# Charge and Grease on a Helical Face: Edits to a Minibinder Against a Nocardia PE Domain-Containing Protein

The target is a PE domain-containing protein from Nocardia, and its helical binding site poses a mixed chemical problem. Nonpolar and aromatic residues (Phe17, Met36, Val39, Phe90, Leu97, Tyr101) call for greasy partners, yet acidic residues (Asp31, Asp35, Asp42, Glu50, Glu82) and a basic one, Lys79, lie among them. A binder must bury the first group without leaving the second unanswered. The starting minibinder lays two helices joined by an acidic loop across this surface. All structures and outcomes here come from a predictive model, not from laboratory measurement, so whether any design binds is unknown.

Target sequence: MAQKVTIDYGQADIAAFKQGALSGHIKFDPDVVDDMVRVYDDLIDGLQKEIKSIEKITNVNNFGGFPSTQQLAEGFGRKADEYATVLKQFVVGATQLQEAYLIAGGKIKDAEAKNAQLIRIAGEGNPAQ

Starting design, the first template: MSKDDIEIVARLFMAFAEGFPKVMRAWFDDDDDDDDEEIEMYEESAERIVRLMRKRRRRFIEVFEKRQ

In silico complex, binder last:
Amino acid sequence: MAQKVTIDYGQADIAAFKQGALSGHIKFDPDVVDDMVRVYDDLIDGLQKEIKSIEKITNVNNFGGFPSTQQLAEGFGRKADEYATVLKQFVVGATQLQEAYLIAGGKIKDAEAKNAQLIRIAGEGNPAQ
Amino acid sequence: MSKDDIEIVARLFMAFAEGFPKVMRAWFDDDDDDDDEEIEMYEESAERIVRLMRKRRRRFIEVFEKRQ
């Protein structure tokens, strides 16, 4: 993997929102929070399905060791990895928003579960910038 | 929940939902050596995500209208 793609999906705005929720400056009705979390669950699911689809292409492009097919696999593998990295950054962003919404709604145990999910996602190759 | 809080939430969702198509378009334009079938595959994947984000934006708006 030669280069990491880092996109601006609104990281600074998300971080500011999360801090407002943690400090108690932003508070939401718990019922609204549940609906909002579900909206982002659907987005995360769609993004992860596309990530899995890309990972299957990468596995197919692992061409059993022929030198010429290895050169082709590097071309496809790099682009596929870049696309997957972009999608993973959006998954991180959506999960961070879900955590912040849950904090704002007073759903701290649910927020802790989302934070654990976020740590797993970040550890799987989403760069911390 | 105040009117300002609602606007913050809407802005965050809109930045997310509108940012993805822009990033994908820039990414597609960044590399000239892909073949048409590979490019089409990525475009179809991105289009599925864009449609999902637009559908979720509608649902997001419905959540706030229901809470009025």
């Amino acid at each position: 993997m030669a280069q990491k793609v880092t996109i601006d999906y609104g990281q600074a705005d998300i971080a500011a929102f999360k801090q407002g929720a943690l400090s108690g400056h932003i508070k939401f009705d718990p019922d609204v929070v549940d609906d909002m979390v579900r909206v982002y669950d659907d987005l995360i699911d769609g993004l992860q399905k596309e990530i899995k689809s890309i990972e299957k292409i990468t596995n197919v492009n692992n061409f059993g060791g022929f030198p010429s097919t290895q050169q082709l696999a590097e071309g496809f593998g790099r682009k596929a990895d870049e696309y997957a990295t972009v999608l993973k950054q959006f998954v991180v962003g959506a999960t961070q928003l879900q955590e912040a919404y849950l904090i704002a709604g007073g759903k701290i145990k649910d927020a802790e579960a989302k934070n654990a999910q976020l740590i797993r996602i970040a550890g799987e190759g989403n760069p911390a910038q | 929940m105040s009117k300002d809080d609602i606007e913050i939430v809407a802005r965050l969702f809109m930045a997310f939902a509108e940012g993805f198509p822009k990033v994908m378009r820039a990414w597609f334009d960044d590399d000239d050596d892909d073949d048409d079938e590979e490019i089409e595959m990525y475009e179809e994947s991105a289009e599925r995500i864009v449609r999902l984000m637009r559908k979720r934006r509608r649902r997001f708006i419905e959540v706030f209208e229901k809470r009025q």

## 1. p.Arg11Ile + p.Phe13Met

This variant is disfavored by the calculation. Both edits sit in the binder's helix 1. In the template, Arg11 makes only slight contact with the target's Asp13, while Phe13 lies against the target's Val39 and Tyr40. Neither Ile11 nor Met13 is placed with confidence. Losing the aromatic ring at position 13 may contribute, though the two edits cannot be separated. The template stays unchanged.

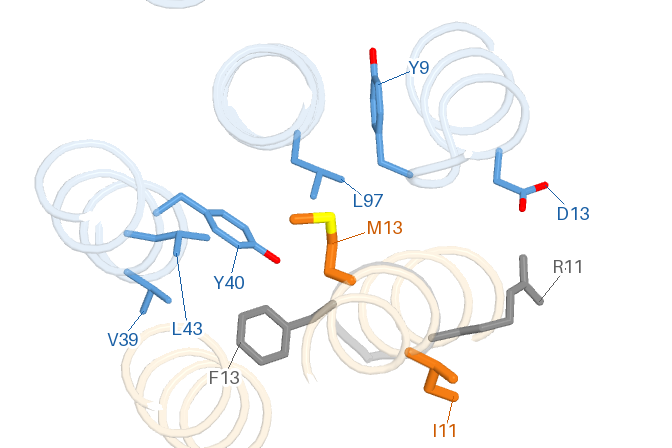
Close-up of p.Phe13Met and p.Arg11Ile, with the old side chain in gray, the new one in orange and target residues including Asp13, Val39 and Tyr40 in blue. Each close-up shows one of several predicted models, with close polar atoms joined by dashes; the discussion ignores those that don't recur across predictions.

## 2. p.Ser45Asp + p.Arg67Lys

The calculation strongly disfavors this pair, both in helix 2. Ser45 begins with hydrogen bonds to the target's Glu50 and Tyr83, and Arg67 rests against the target's Val32 near the helix end. The model settles on no position for either replacement. A likely contributor is repulsion between Asp45 and Glu50, both acidic. The starting design remains the template.

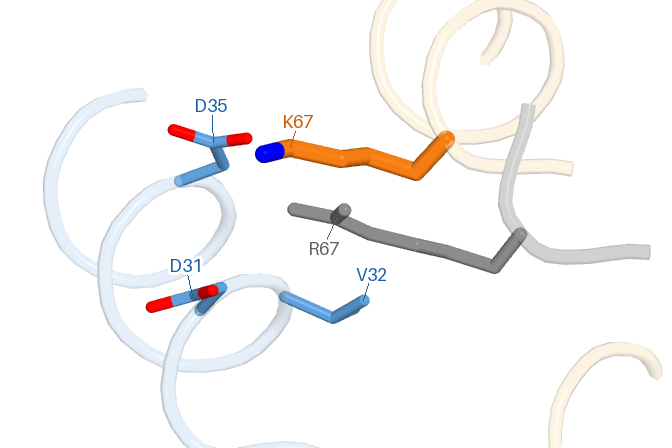
Close-up of p.Arg67Lys beside the target's Asp31, Val32 and Asp35.

## 3. p.Arg48Gln + p.Arg67Gln

Binding is predicted to be greatly impaired when these two helix 2 arginines become glutamines. Arg48 forms a salt bridge with the target's Glu50, and Arg67 touches Val32; the placement of both glutamines is uncertain. Glutamine is neutral, so it cannot replace the salt bridge at position 48, which plausibly accounts for part of the loss. Neither edit is kept.

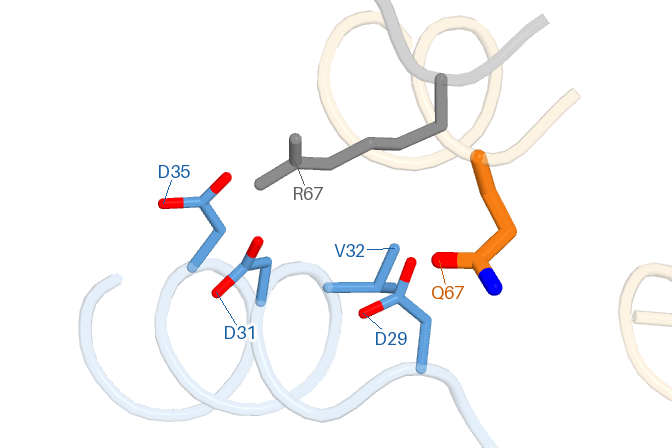
Close-up of p.Arg67Gln, with the variant laid onto the earlier design's pose, near the target's Asp29, Asp31, Val32 and Asp35.

## 4. p.Ser45Arg + p.Arg67His

This variant is favored by the calculation, and both edits enter the template. Where Ser45 had hydrogen bonds to the target's Glu50 and Tyr83, Arg45 forms a salt bridge with Glu50, hydrogen-bonds to Ser53 and touches Ile54 and Tyr83. His67 keeps the contact with Val32, adds one with Asp31 and hydrogen-bonds to Asp35. Elsewhere, the salt bridge to the target's Lys79 passes from the binder's Asp34 to its Glu38. The longer, positively charged side chain at position 45 probably suits Glu50, but His67 may share the credit.

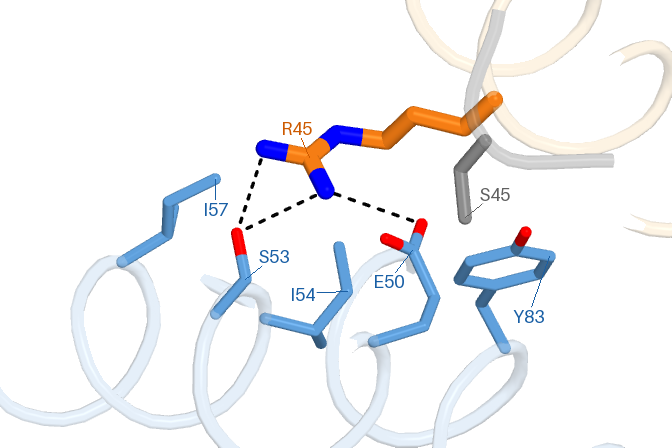
Close-up of p.Ser45Arg with the target's Glu50, Ser53, Ile54, Ile57 and Tyr83.

## 5. p.Leu12Pro + p.Arg45Gln

The outcome is a large predicted impairment. Leu12, within helix 1, lies against the target's Ile14 and Leu97; Arg45 holds the contacts with Glu50, Ser53, Ile54 and Tyr83 just described. Both new side chains lack a dependable position. Proline tends to disrupt helices, which may matter here, but the pairing hides how much the loss of charge at position 45 adds. The template keeps Leu12 and Arg45.

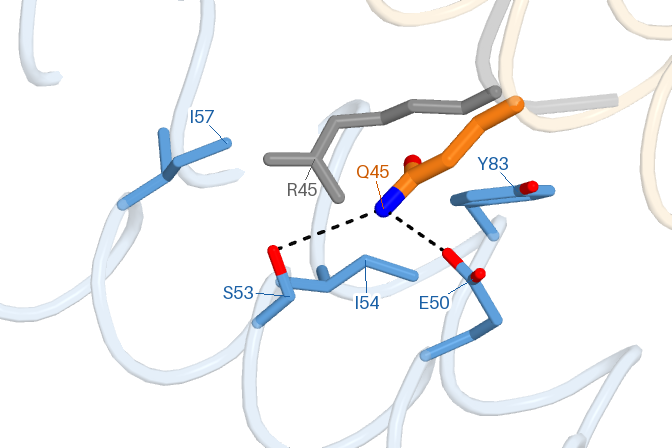
Close-up of p.Arg45Gln with the target's Glu50, Ser53, Ile54, Ile57 and Tyr83.

## 6. p.Met1Lys + p.Phe60Tyr

The calculation disfavors this variant. Met1, at the binder's start, rests against the target's Phe28, whereas Lys1 finds no lasting partner. In helix 2, Tyr60 retains Phe60's contacts with Met36 and Tyr101 and gains a hydrogen bond to Tyr101, but loses Tyr40. The binder's Glu38 also gives up its salt bridge with Lys79. Exchanging a nonpolar side chain for a charged one beside Phe28 is a plausible cost. Both edits are dropped.

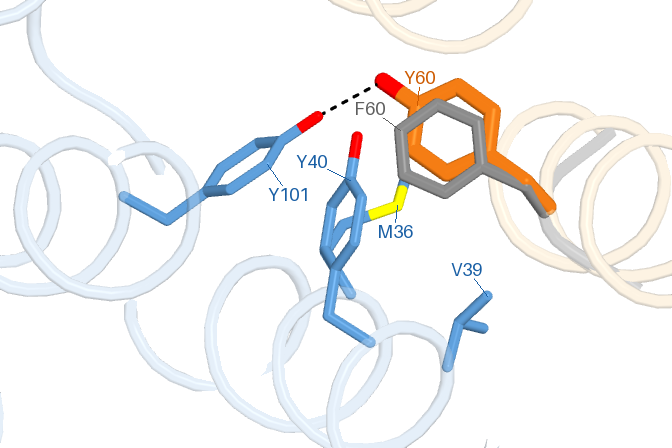
Close-up of p.Phe60Tyr with the target's Met36, Val39, Tyr40 and Tyr101.

## 7. p.Phe16Arg + p.Met53Arg

Strongly disfavored by the calculation, this variant puts an arginine on each helix. Phe16 in helix 1 contacts the target's Tyr9 and Phe90, and Met53 in helix 2 reaches Phe90 as well. Neither arginine can be located reliably. The probable difficulty is placing two charged groups where nonpolar side chains had met the same aromatic residue. The template is retained.

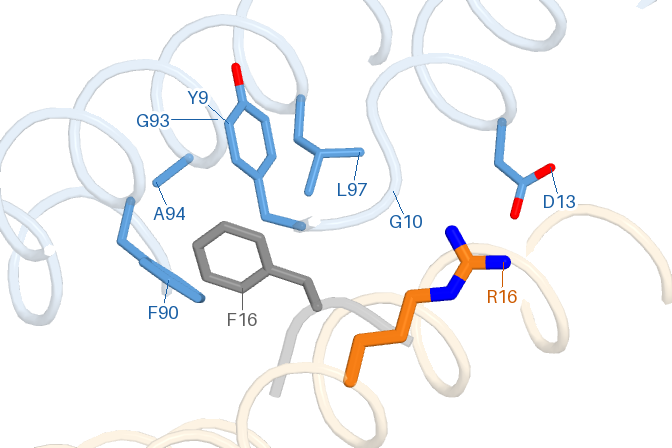
Close-up of p.Phe16Arg, with the variant laid onto the earlier design's pose, near the target's Tyr9, Asp13, Phe90 and Leu97.

## 8. p.Leu12Phe + p.Arg45Lys

Here too, binding is predicted to be impaired by a wide margin. Leu12 touches the target's Ile14 and Leu97, and Arg45 pairs with Glu50. The model is unsure of both Phe12 and Lys45. Because lysine preserves the positive charge, charge loss cannot be the explanation; phenylalanine's greater bulk at position 12 may be, although the edits are not tested apart. Neither is carried forward.

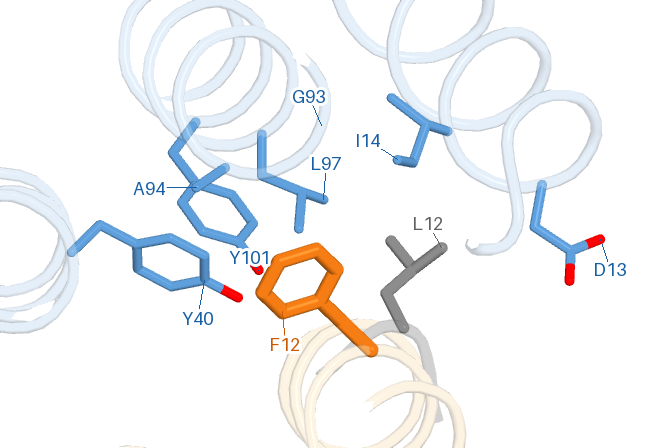
Close-up of p.Leu12Phe, with the variant laid onto the earlier design's pose, near the target's Asp13, Ile14, Leu97 and Tyr101.

## 9. p.Asp33Gln + p.Arg45Tyr

This pair is strongly disfavored by the calculation. Asp33, in the loop between the helices, forms a salt bridge with the target's Lys79, while Arg45 forms one with Glu50. Gln33 and Tyr45 both lack a trustworthy placement. Each edit replaces a charged side chain with an uncharged one, so the loss of both salt bridges is a reasonable inference. The template does not change.

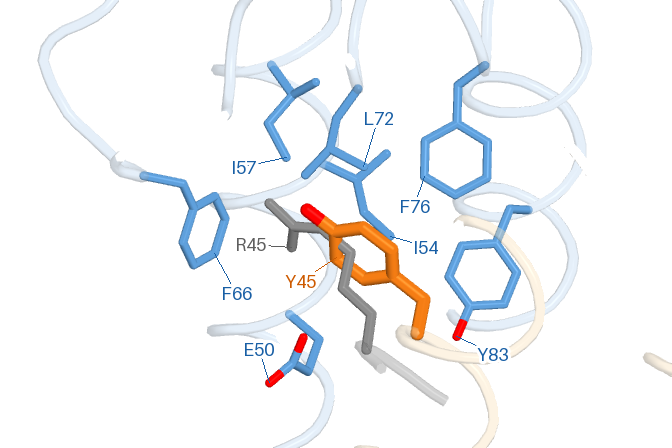
Close-up of p.Arg45Tyr with the target's Glu50, Ile54, Phe76 and Tyr83.

## 10. p.Arg45Glu + p.Ile49Met

Binding is predicted to be severely impaired. Arg45's salt bridge with the target's Glu50 has no counterpart here, and Ile49, one helical turn further along, had rested against Leu47 and the same Glu50. Neither replacement settles into a clear position. Setting Glu45 near Glu50 brings like charges together, a likely penalty, while the effect of Met49 remains unresolved. Arg45 and Ile49 stay.

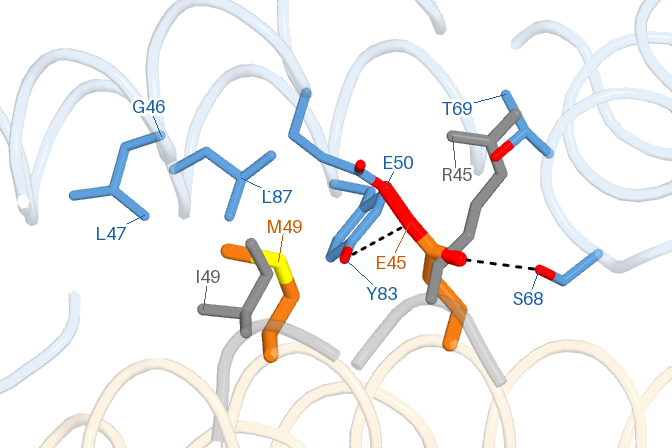
Close-up of p.Arg45Glu and p.Ile49Met with the target's Gly46, Leu47, Glu50 and Tyr83.

## 11. p.Ile8Leu + p.Gly19Lys

The calculation favors this variant, and both helix 1 edits join the template. Leu8 keeps Ile8's contact with the target's Phe17. Gly19 had no stable partner; Lys19 now forms a salt bridge with the target's Asp8 and touches Tyr9 and Phe90. The binder's Glu38 loses its salt bridge with Lys79. Opposite charges at Lys19 and Asp8 offer the simplest explanation, though a contribution from Leu8 cannot be excluded.

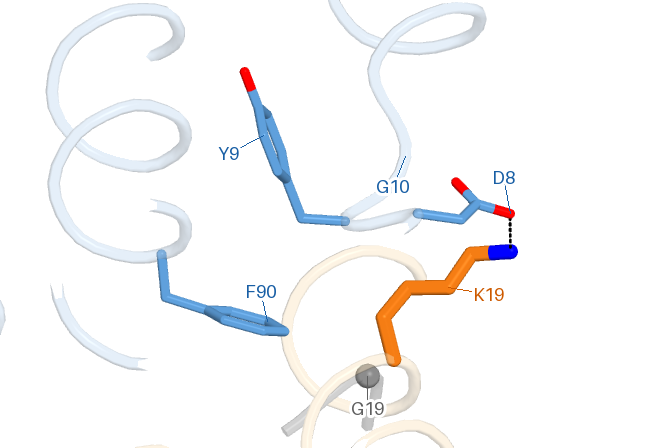
Close-up of p.Gly19Lys with the target's Asp8, Tyr9, Gly10 and Phe90.

## 12. p.Phe20Tyr + p.Asp34Leu

The predicted impairment is large. Tyr20, in helix 1, keeps Phe20's contacts with the target's Leu87 and Phe90 and gains a hydrogen bond to Tyr83, but loses Val86. In the loop, Asp34 has no stable partner, whereas Leu34 touches Lys79. These modest changes do not explain so large a drop, and the edits are not separated. The template keeps Phe20 and Asp34.

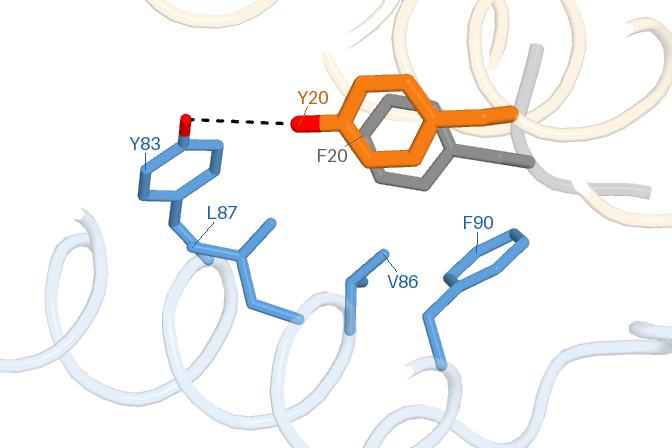
Close-up of p.Phe20Tyr with the target's Tyr83, Val86, Leu87 and Phe90.

## 13. p.Trp27Phe + p.Tyr42Phe

This variant is disfavored by the calculation. Phe27, near the end of helix 1, still touches the target's Lys79, Glu82 and Tyr83 but lacks Trp27's hydrogen bond to Glu82. Phe42 in helix 2 gains contacts with Phe76 and Ala80 yet loses Tyr42's hydrogen bond to the backbone of Ala80. Phenylalanine has no polar group to make either bond, and their joint loss probably outweighs the added nonpolar contact. Both original residues remain.

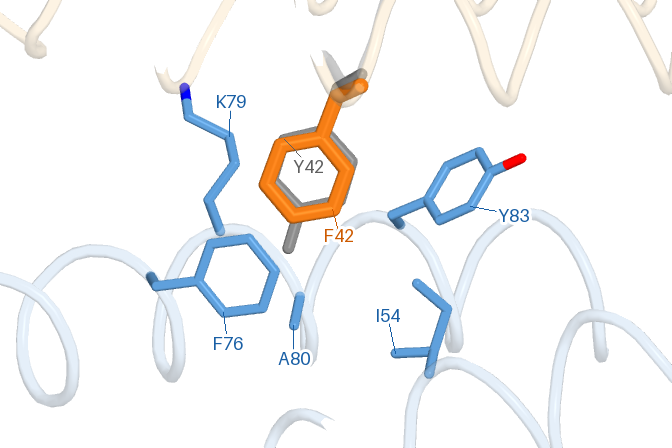
Close-up of p.Tyr42Phe with the target's Ile54, Phe76, Lys79, Ala80 and Tyr83.

## 14. p.Asp5Lys + p.Phe60Asn

Binding is predicted to be impaired. Lys5, early in helix 1, keeps Asp5's contact with the target's Phe28 and adds a hydrogen bond to the backbone of Lys27. Asn60 holds on to Met36 and Tyr40 and hydrogen-bonds to Tyr101, but gives up Val39. The binder's Met1 also loses Phe28. The smaller, polar Asn60 may fill its nonpolar surroundings less well, despite the new hydrogen bond. The template stands.

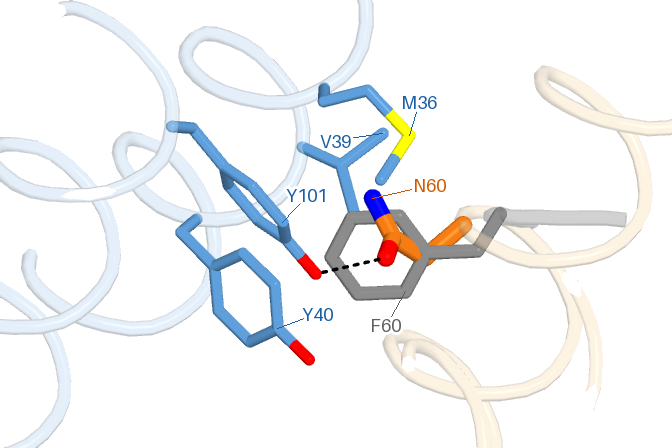
Close-up of p.Phe60Asn with the target's Met36, Val39, Tyr40 and Tyr101.

## 15. p.Leu12Val + p.Arg45Tyr

The calculation strongly disfavors this combination. In the current template Leu12 rests against the target's Phe17, and Arg45 retains its salt bridge with Glu50 and hydrogen bond to Ser53. The model commits to no arrangement for Val12 or Tyr45. Tyrosine cannot supply arginine's positive charge, a likely part of the problem, while valine's smaller size leaves a second possibility open. Neither edit is adopted.

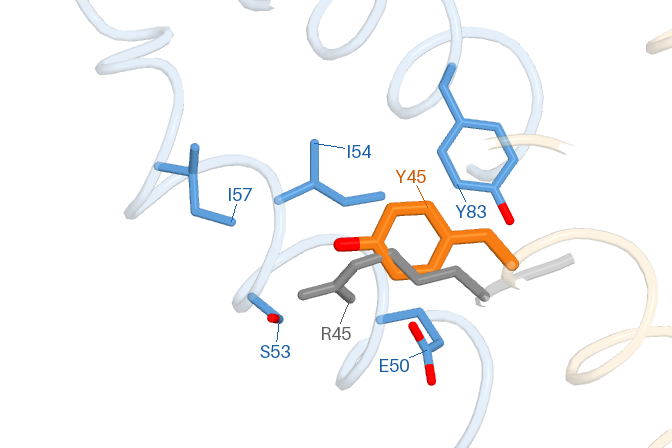
Close-up of p.Arg45Tyr with the target's Glu50, Ser53, Ile54, Ile57 and Tyr83.

## 16. p.Arg45Ser + p.Arg59Ile

Binding is predicted to be greatly impaired by this helix 2 pair. Ser45 restores the starting residue, with hydrogen bonds to the target's Glu50 and Tyr83, but forfeits the salt bridge with Glu50 and the contacts with Ser53 and Ile54. Ile59 keeps Arg59's contact with Val39. Serine's shorter, uncharged side chain is a plausible cause, though Ile59 may contribute. Both arginines are retained.

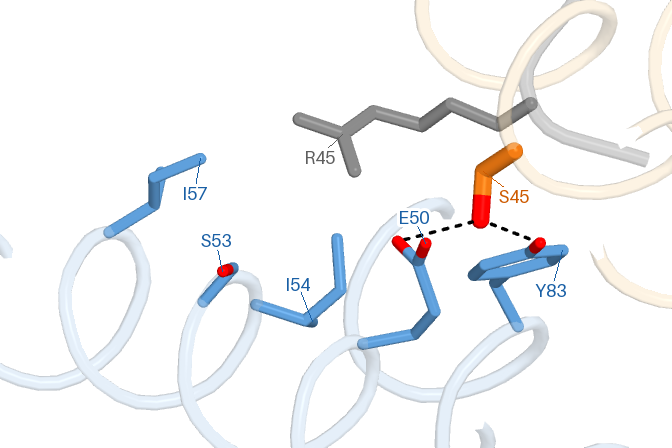
Close-up of p.Arg45Ser with the target's Glu50, Ser53, Ile54, Ile57 and Tyr83.

## 17. p.Arg59Asp + p.Phe60Leu

This variant is strongly favored by the calculation, and both edits enter the template. Asp59 keeps Arg59's contact with the target's Val39 but sits close to Asp42, a like charge. Leu60 keeps Met36 and loses Val39 and Tyr40. On contacts alone, the pair looks weaker, so the listed interactions do not explain the gain, nor can it be assigned to one edit.

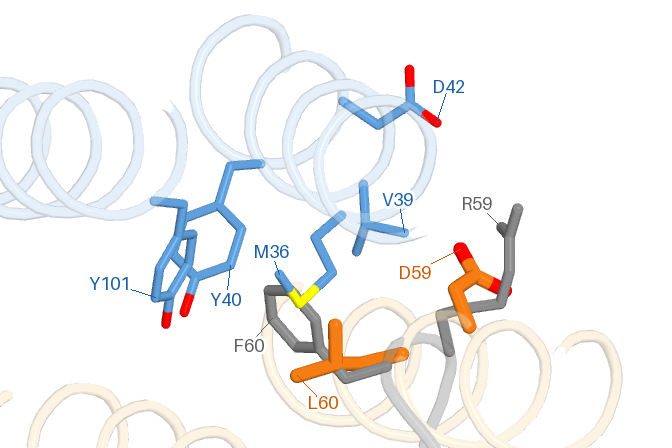
Close-up of p.Phe60Leu and p.Arg59Asp with the target's Met36, Val39, Tyr40, Asp42 and Tyr101.

## The final design

The last variant is the overall best, and it is predicted to bind far better than the starting design. It carries p.Ile8Leu, p.Gly19Lys, p.Ser45Arg, p.Arg59Asp, p.Phe60Leu and p.Arg67His, and its modelled interface is confident.

Final design: MSKDDIELVARLFMAFAEKFPKVMRAWFDDDDDDDDEEIEMYEERAERIVRLMRKRRRDLIEVFEKHQ

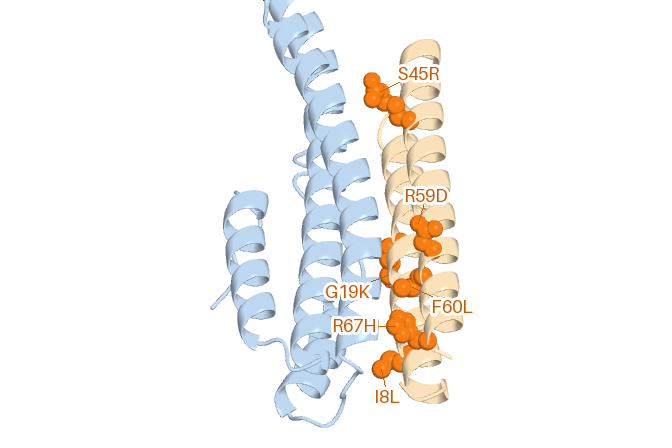
The whole final complex, with the target in pale blue, the binder in pale orange and the side chains that differ from the start as orange spheres.

## What this target wants from a binder

The predictions favor a nonpolar core edged with matched charges. In helix 1, Phe13, Phe16 and Phe20 serve the surface around the target's Tyr40, Phe90 and Leu87, and Met53 joins them from helix 2. Variants altering these residues all fare worse, always with a second edit present. Leu12 also looks best left alone, but each of its replacements coincides with a change at Arg45.

Position 45 gives the most consistent lesson. Arginine answers Glu50 and Ser53, and every variant replacing it is strongly disfavored, whether with lysine, glutamine, serine, tyrosine or glutamate. Companion edits temper that conclusion, but an acidic residue here is especially hard to justify.

At the edges, the predictions favor Lys19 facing Asp8, His67 near Asp35, and acidic loop residues near Lys79. Trp27 and Tyr42 seem to merit keeping for their hydrogen bonds as well as their rings. Position 60 counsels caution: tyrosine and asparagine gain a hydrogen bond in disfavored variants, while leucine appears in a strongly favored one alongside Asp59. An added polar contact is therefore no guarantee of better predicted binding, and a nearby like charge, as between Asp59 and Asp42, is not always prohibitive.